# Side-chain changes in a minibinder designed against glutaredoxin

The starting design is a 90-residue minibinder that rests its second and third helices against its target, glutaredoxin. Every structure and outcome here comes from computation, with nothing measured in a laboratory.

Target sequence: MRVPAVTGRDNGGMFGRAKKKDAAKDPAARTVTLIGKPGCHLCDDARAVVEAVCAETGARWEERDILQDEALYKEYWEQIPVVLVDGEQHTFWRVDADRLRRELGA

Starting design: NLKQLEKNLMPYNSSEMQEYYQELRKKAKRKSPRILKLAADIRIKFFEMFDLEDKLEAAGGKSKKIERQINNVKRQIIRLMAGLIKEINQ

Here is the predicted structure of the unmutated complex.
Amino acid sequence: MRVPAVTGRDNGGMFGRAKKKDAAKDPAARTVTLIGKPGCHLCDDARAVVEAVCAETGARWEERDILQDEALYKEYWEQIPVVLVDGEQHTFWRVDADRLRRELGA
Amino acid sequence: NLKQLEKNLMPYNSSEMQEYYQELRKKAKRKSPRILKLAADIRIKFFEMFDLEDKLEAAGGKSKKIERQINNVKRQIIRLMAGLIKEINQ
Repeated sequence: MRVPAVTGRDNGGMFGRAKKKDAAKDPAARTVTLIGKPGCHLCDDARAVVEAVCAETGARWEERDILQDEALYKEYWEQIPVVLVDGEQHTFWRVDADRLRRELGA
Repeated sequence: NLKQLEKNLMPYNSSEMQEYYQELRKKAKRKSPRILKLAADIRIKFFEMFDLEDKLEAAGGKSKKIERQINNVKRQIIRLMAGLIKEINQ
């Protein structure tokens, strides 16, 4: 007997969000922020990981460019790429997909 | 002490090393010139380790020379982090 439908996260309404996992770590309620700049090879690598993990888990993500924001530049220029989860620093430089999934609650 | 730290951290992969350093970095509330210098030197060595890991992957994961180079850089990172721990604890 075949399974008829894909339960992709794009539906947003699949059977109960996160199946009552730890509500503080429901991936669909989380936002990942990638802080970097253009022309940064490690930032490109980090983006690929963040995109893939967020697509997989349902988390939202956004990207910030330190060259467009003096406060971000002052705070992060020597650490980029930096990955925040809900505004709190998760990691910097190389992003490990498994570690990011765990942080998001997946 | 440094020897114990090396024993504990040498088995770490680069992701685990980054995680350890991230937690250590959070504890560095002061930004003295010594702490900033250590942080800069640590960053340089992590980037060297990343480049070597990319080279090892390009070599099919099989190069004793590159593996030795990675281990040498890892020891340097650990020595720098031991210095940072001392500065944090002042």

The binder's Tyr21, Arg43, Phe46, Phe47 and Phe50 gather around Trp93, in a loop of the target. On helix 2, Gln18 hydrogen-bonds to target Thr91 and the backbone beyond it. Salt bridges join binder Glu19 to target Arg99, and binder Glu53 and Asp54 to target Arg94. Each variant is compared with the parent sequence, meaning the best design up to that point.

## 1. F46I and F47K

With F46I and F47K, both in helix 3, the modelled interface deteriorates sharply. In the parent sequence both rings lie against target Trp93, and Phe47 also meets target Leu42. The variant cannot be placed reliably, perhaps because a nonpolar contact loses two rings and acquires a charge.

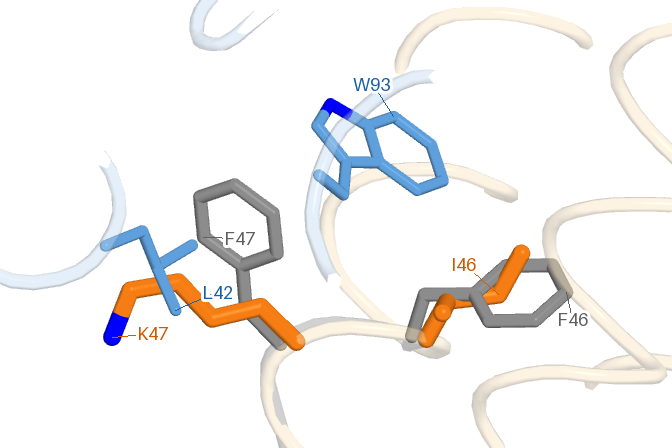
F46I and F47K are overlaid on the earlier pose beside target Leu42 and Trp93, with old side chains gray, new ones orange and target residues blue. Throughout, dashed lines are the polar contacts of just the one model drawn; some don't hold up in repeat predictions, and the text doesn't count them.

## 2. Q18I and F50E

The variant carrying Q18I and F50E is predicted to bind far more weakly, and has no dependable pose. Isoleucine cannot reproduce the side-chain hydrogen bonds of binder Gln18, while glutamate lacks the ring that Phe50 lays against target Trp93 and Arg94. Either loss could be responsible.

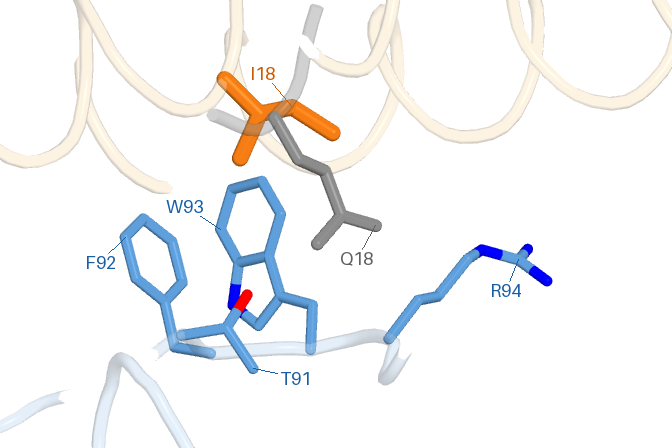
Q18I is shown with target Thr91, Phe92, Trp93 and Arg94.

## 3. Y20I and Q22E

Together, Y20I and Q22E in helix 2 come out ahead in the prediction. Position 20 makes no lasting target contact with either residue. Gln22 leans on target Phe92; Glu22 keeps that contact, adds packing and a hydrogen bond with target Thr91, and forms a salt bridge with target Arg99. These additions are the likelier source of the gain, although the changes are not separated. Both enter the parent sequence.

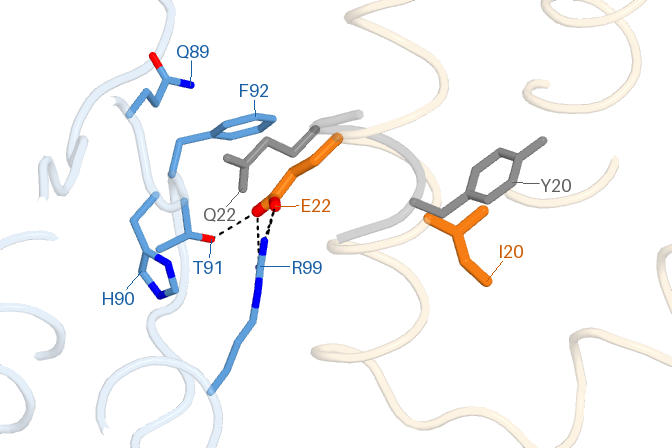
Y20I and Q22E are shown with target residues including Thr91, Phe92 and Arg99.

## 4. Q18F

Q18F is predicted to weaken binding greatly. The glutamine amide hydrogen-bonds to target Thr91 and to the backbone of Phe92 and Arg94, whereas the variant finds no convincing position on the target. A phenyl ring is bulkier and cannot satisfy those polar groups, which probably explains the loss.

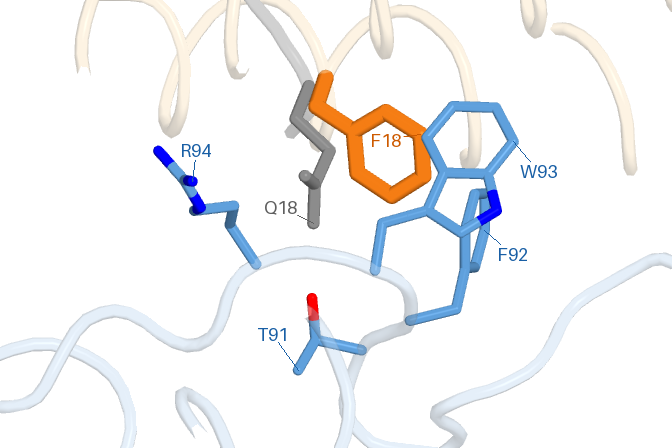
Q18F is overlaid on the earlier pose beside target Thr91 to Arg94.

## 5. Y21F and E53S

Combining Y21F with E53S leaves the variant far behind in the prediction, with its placement uncertain. Binder Tyr21 sits against target Phe92 and Trp93, and phenylalanine retains its ring without the hydroxyl. Serine removes the charge that pairs binder Glu53 with target Arg94. The cost cannot be divided between the two.

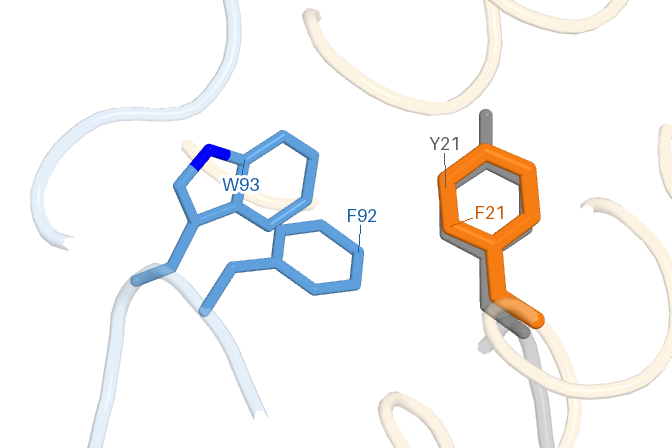
Y21F is shown with target Phe92 and Trp93.

## 6. R43V

The modelled interface deteriorates severely with R43V. In the parent sequence, Arg43 reaches from helix 3 to the backbone of target Glu78, donating a hydrogen bond while lying against target Trp93. Valine is presumably too short for the packing and offers no such bond, and no reliable pose emerges.

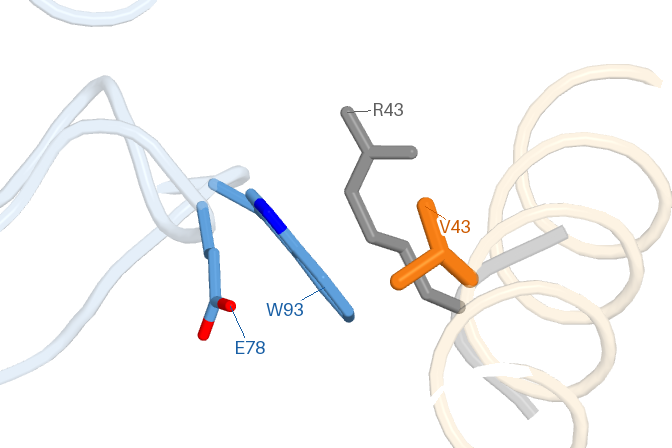
R43V is shown with target Glu78 and Trp93.

## 7. R25W

With R25W, in helix 2, the design is predicted to bind more tightly. Arg25 forms a salt bridge with target Glu78 and rests on Gln79, whereas the tryptophan only grazes target Gln79 and Phe92. These contacts do not explain the gain. The change is carried into the parent sequence.

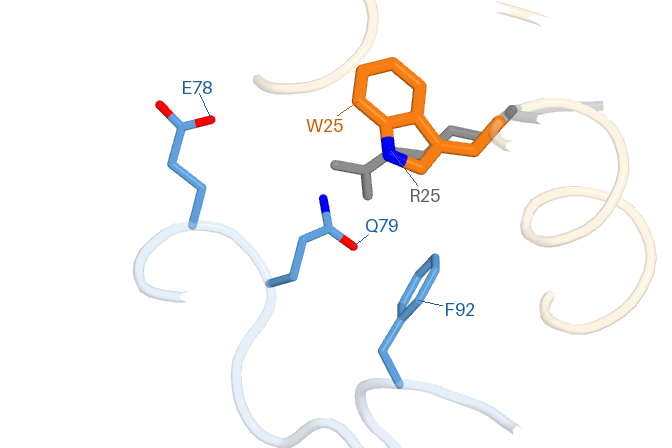
R25W is shown with target Glu78, Gln79 and Phe92.

## 8. D54E

D54E leaves the prediction essentially level. Lengthening this helix 3 side chain exchanges a salt bridge with target Arg94 for a hydrogen bond to target His41, and brings its carboxylate near the similarly charged target Asp45. Binder Ser14 also gains a hydrogen bond to Arg94. Gains and losses may cancel, and the parent sequence keeps Asp54.

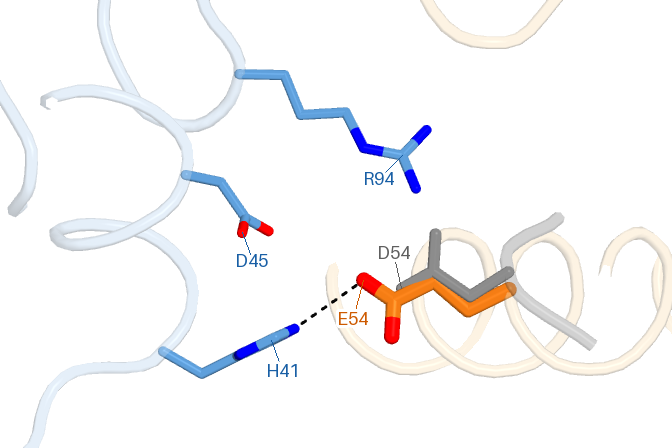
D54E is shown with target His41, Asp45 and Arg94.

## 9. Q18W and F47A

Pairing Q18W with F47A is predicted to weaken binding markedly. A large indole replaces the amide that bonds to the target backbone, and alanine removes the ring touching target Leu42 and Trp93. Either could account for the lack of a trustworthy pose.

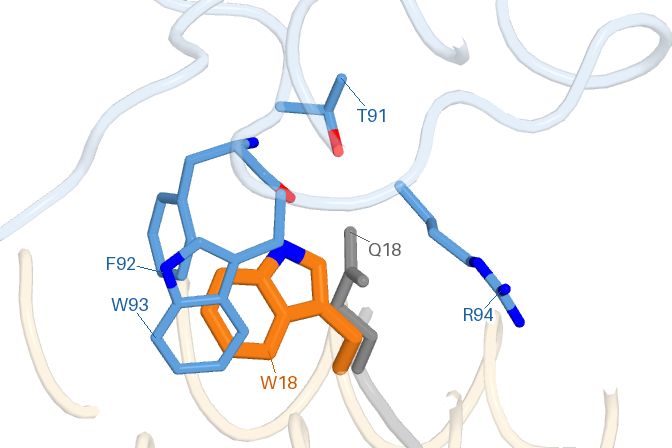
Q18W is overlaid on the earlier pose beside target Thr91 to Arg94.

## 10. W25F and F47G

The variant with W25F and F47G falls far behind in the prediction and has no well-defined placement. Binder Trp25 contacts the target only lightly, so suspicion falls more on Gly47, which gives up the packing on target Leu42 and Trp93 and may destabilize helix 3. The pairing leaves this unproven.

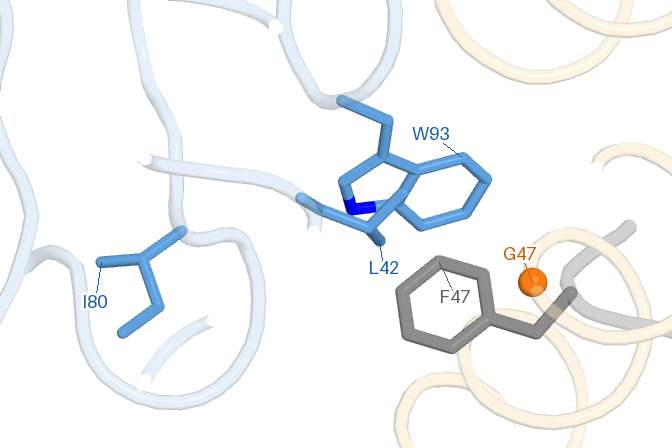
F47G is shown with target Leu42, Ile80 and Trp93.

## 11. Q18T and R43M

Q18T and R43M give much weaker predicted binding, without a settled pose. Threonine is polar but may be too short to reach the partners of binder Gln18. Methionine could preserve some packing on target Trp93, yet cannot donate the hydrogen bond to the Glu78 backbone.

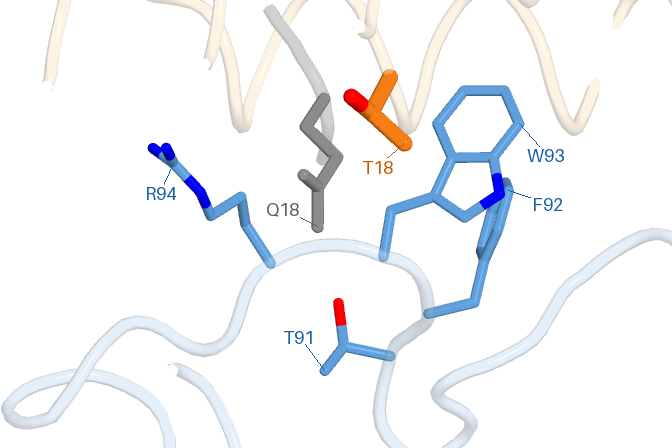
Q18T is shown with target Thr91 to Arg94.

## 12. Y21D and F46I

Under Y21D and F46I, the modelled interface deteriorates greatly. Both original rings border target Trp93, and Tyr21 also meets target Phe92. Removing aromatic surface from both helices, while introducing a carboxylate, plausibly explains why the binder can no longer be positioned with confidence.

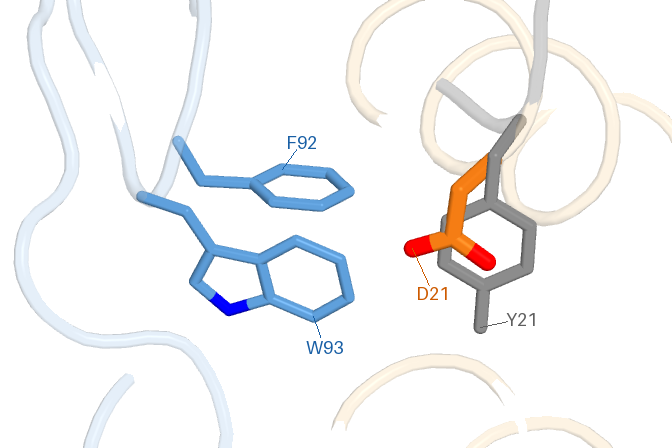
Y21D is overlaid on the earlier pose beside target Phe92 and Trp93.

## 13. E22F

E22F comes out far behind in the prediction. The new ring touches target Gln79 and Phe92, but the hydrogen bond to Thr91 and the salt bridge to Arg99 disappear. The binder moves, its Trp25 meeting target Glu78 and its Ser15 losing a hydrogen bond to target Asp96. The polar contacts of Glu22 therefore seem to help hold helix 2 in register.

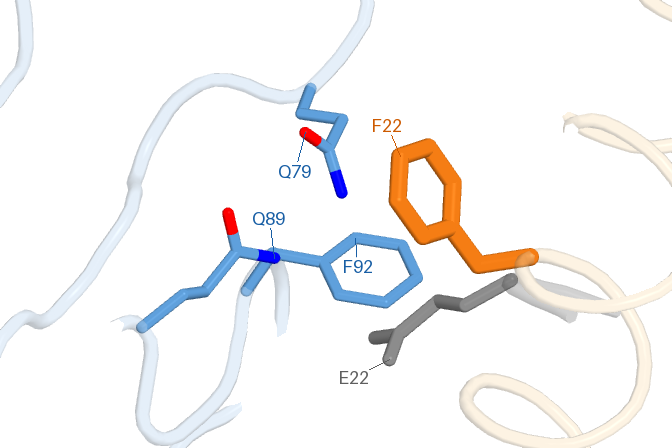
E22F is shown with target Gln79, Gln89 and Phe92, the old binder overlaid on the new pose.

## 14. F46I

On its own, F46I is predicted to weaken binding substantially. Isoleucine still touches target Trp93, but the binder repositions and its Glu53 loses the salt bridge with target Arg94. A branched aliphatic group apparently cannot stand in for the flat ring, so this change may also have contributed in variants 1 and 12.

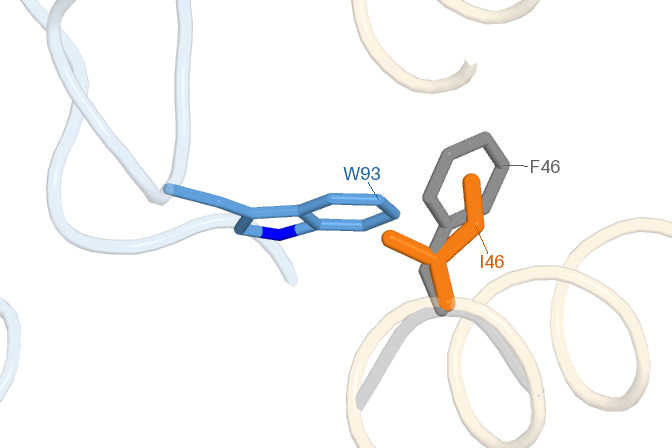
F46I is shown with target Trp93, the old binder overlaid on the new pose.

## 15. A39K and D54E

The modelled interface improves when A39K accompanies D54E. Position 39, in helix 3, has no persistent target contact before or after. Glu54 gives up the salt bridge to target Arg94 and lies near target Asp45, while binder Trp25 settles against target Gln79. Since D54E alone is neutral in the same parent sequence, Lys39 appears to contribute, by itself or with Glu54, though the contacts do not show how. Both changes are kept.

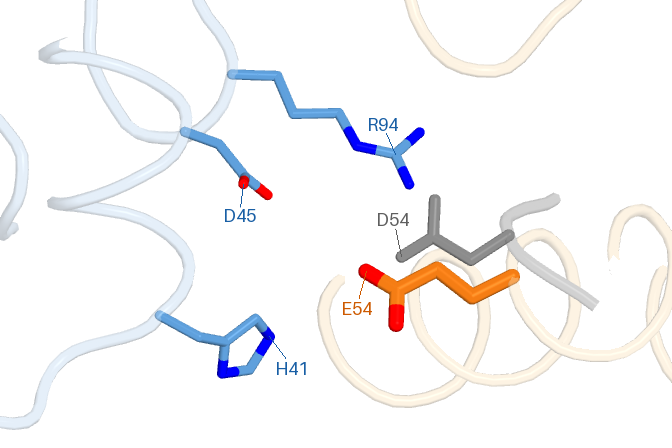
D54E is shown with target His41, Asp45 and Arg94.

## 16. F46Y and F47I

With F46Y and F47I, the design is predicted to bind more weakly. Tyr46 maintains the contact with target Trp93, but Ile47 reaches only target Leu42, and binder Phe50 also parts from Trp93. Binder Arg43 gains a hydrogen bond to the backbone of target Ile80, and binder Trp25 meets target Glu78. These apparently fail to offset the thinner packing around Trp93, and neither change is retained.

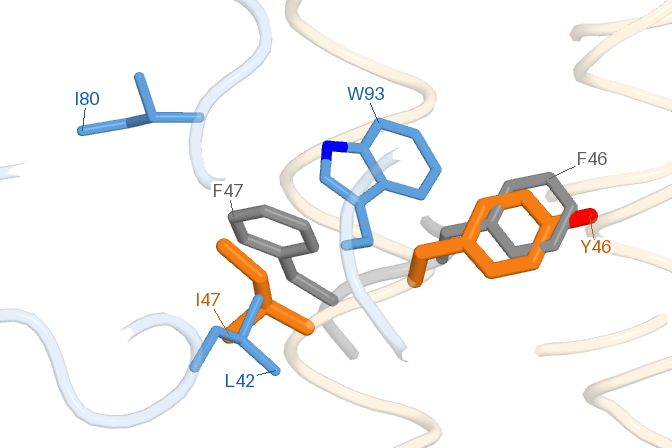
F46Y and F47I are shown with target Leu42, Ile80 and Trp93.

## What the target asks of a binder

The best design overall is variant 15, which carries Y20I, Q22E, R25W, A39K and D54E. It has a confidently modelled interface and comes out far ahead of the starting design in the prediction.

Final design: NLKQLEKNLMPYNSSEMQEIYEELWKKAKRKSPRILKLKADIRIKFFEMFDLEEKLEAAGGKSKKIERQINNVKRQIIRLMAGLIKEINQ

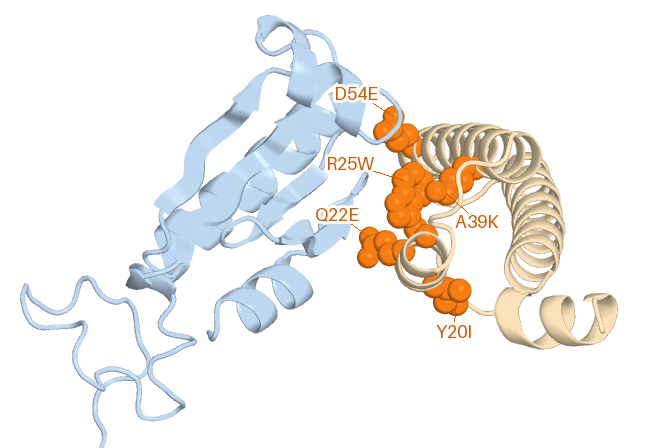
The final complex is shown with the target pale blue, the binder pale orange and side chains that differ from the start as orange spheres.

The predictions favor an aromatic enclosure of target Trp93, supplied by binder Tyr21, Phe46, Phe47 and Phe50, with the last two also covering target Leu42. The evidence is most direct for Phe46, since the other rings are changed only in pairs.

They also favor polar side chains with the right reach: Gln18 for target Thr91 and the neighbouring backbone, Glu22 for target Thr91 and Arg99, and Arg43 for the backbone of target Glu78. Binder Glu19 and Glu53 retain salt bridges to target Arg99 and Arg94, although neither is tested alone. Tryptophan is preferred to arginine at position 25, and Lys39 is favored alongside Glu54, for reasons the contacts leave open.

The changes to avoid are those that replace the rings around Trp93 with small, branched or charged residues, or exchange the polar anchors at positions 18, 22 and 43 for hydrophobic ones. In these models, added nonpolar surface does not make up for well-placed hydrogen bonds at those anchors.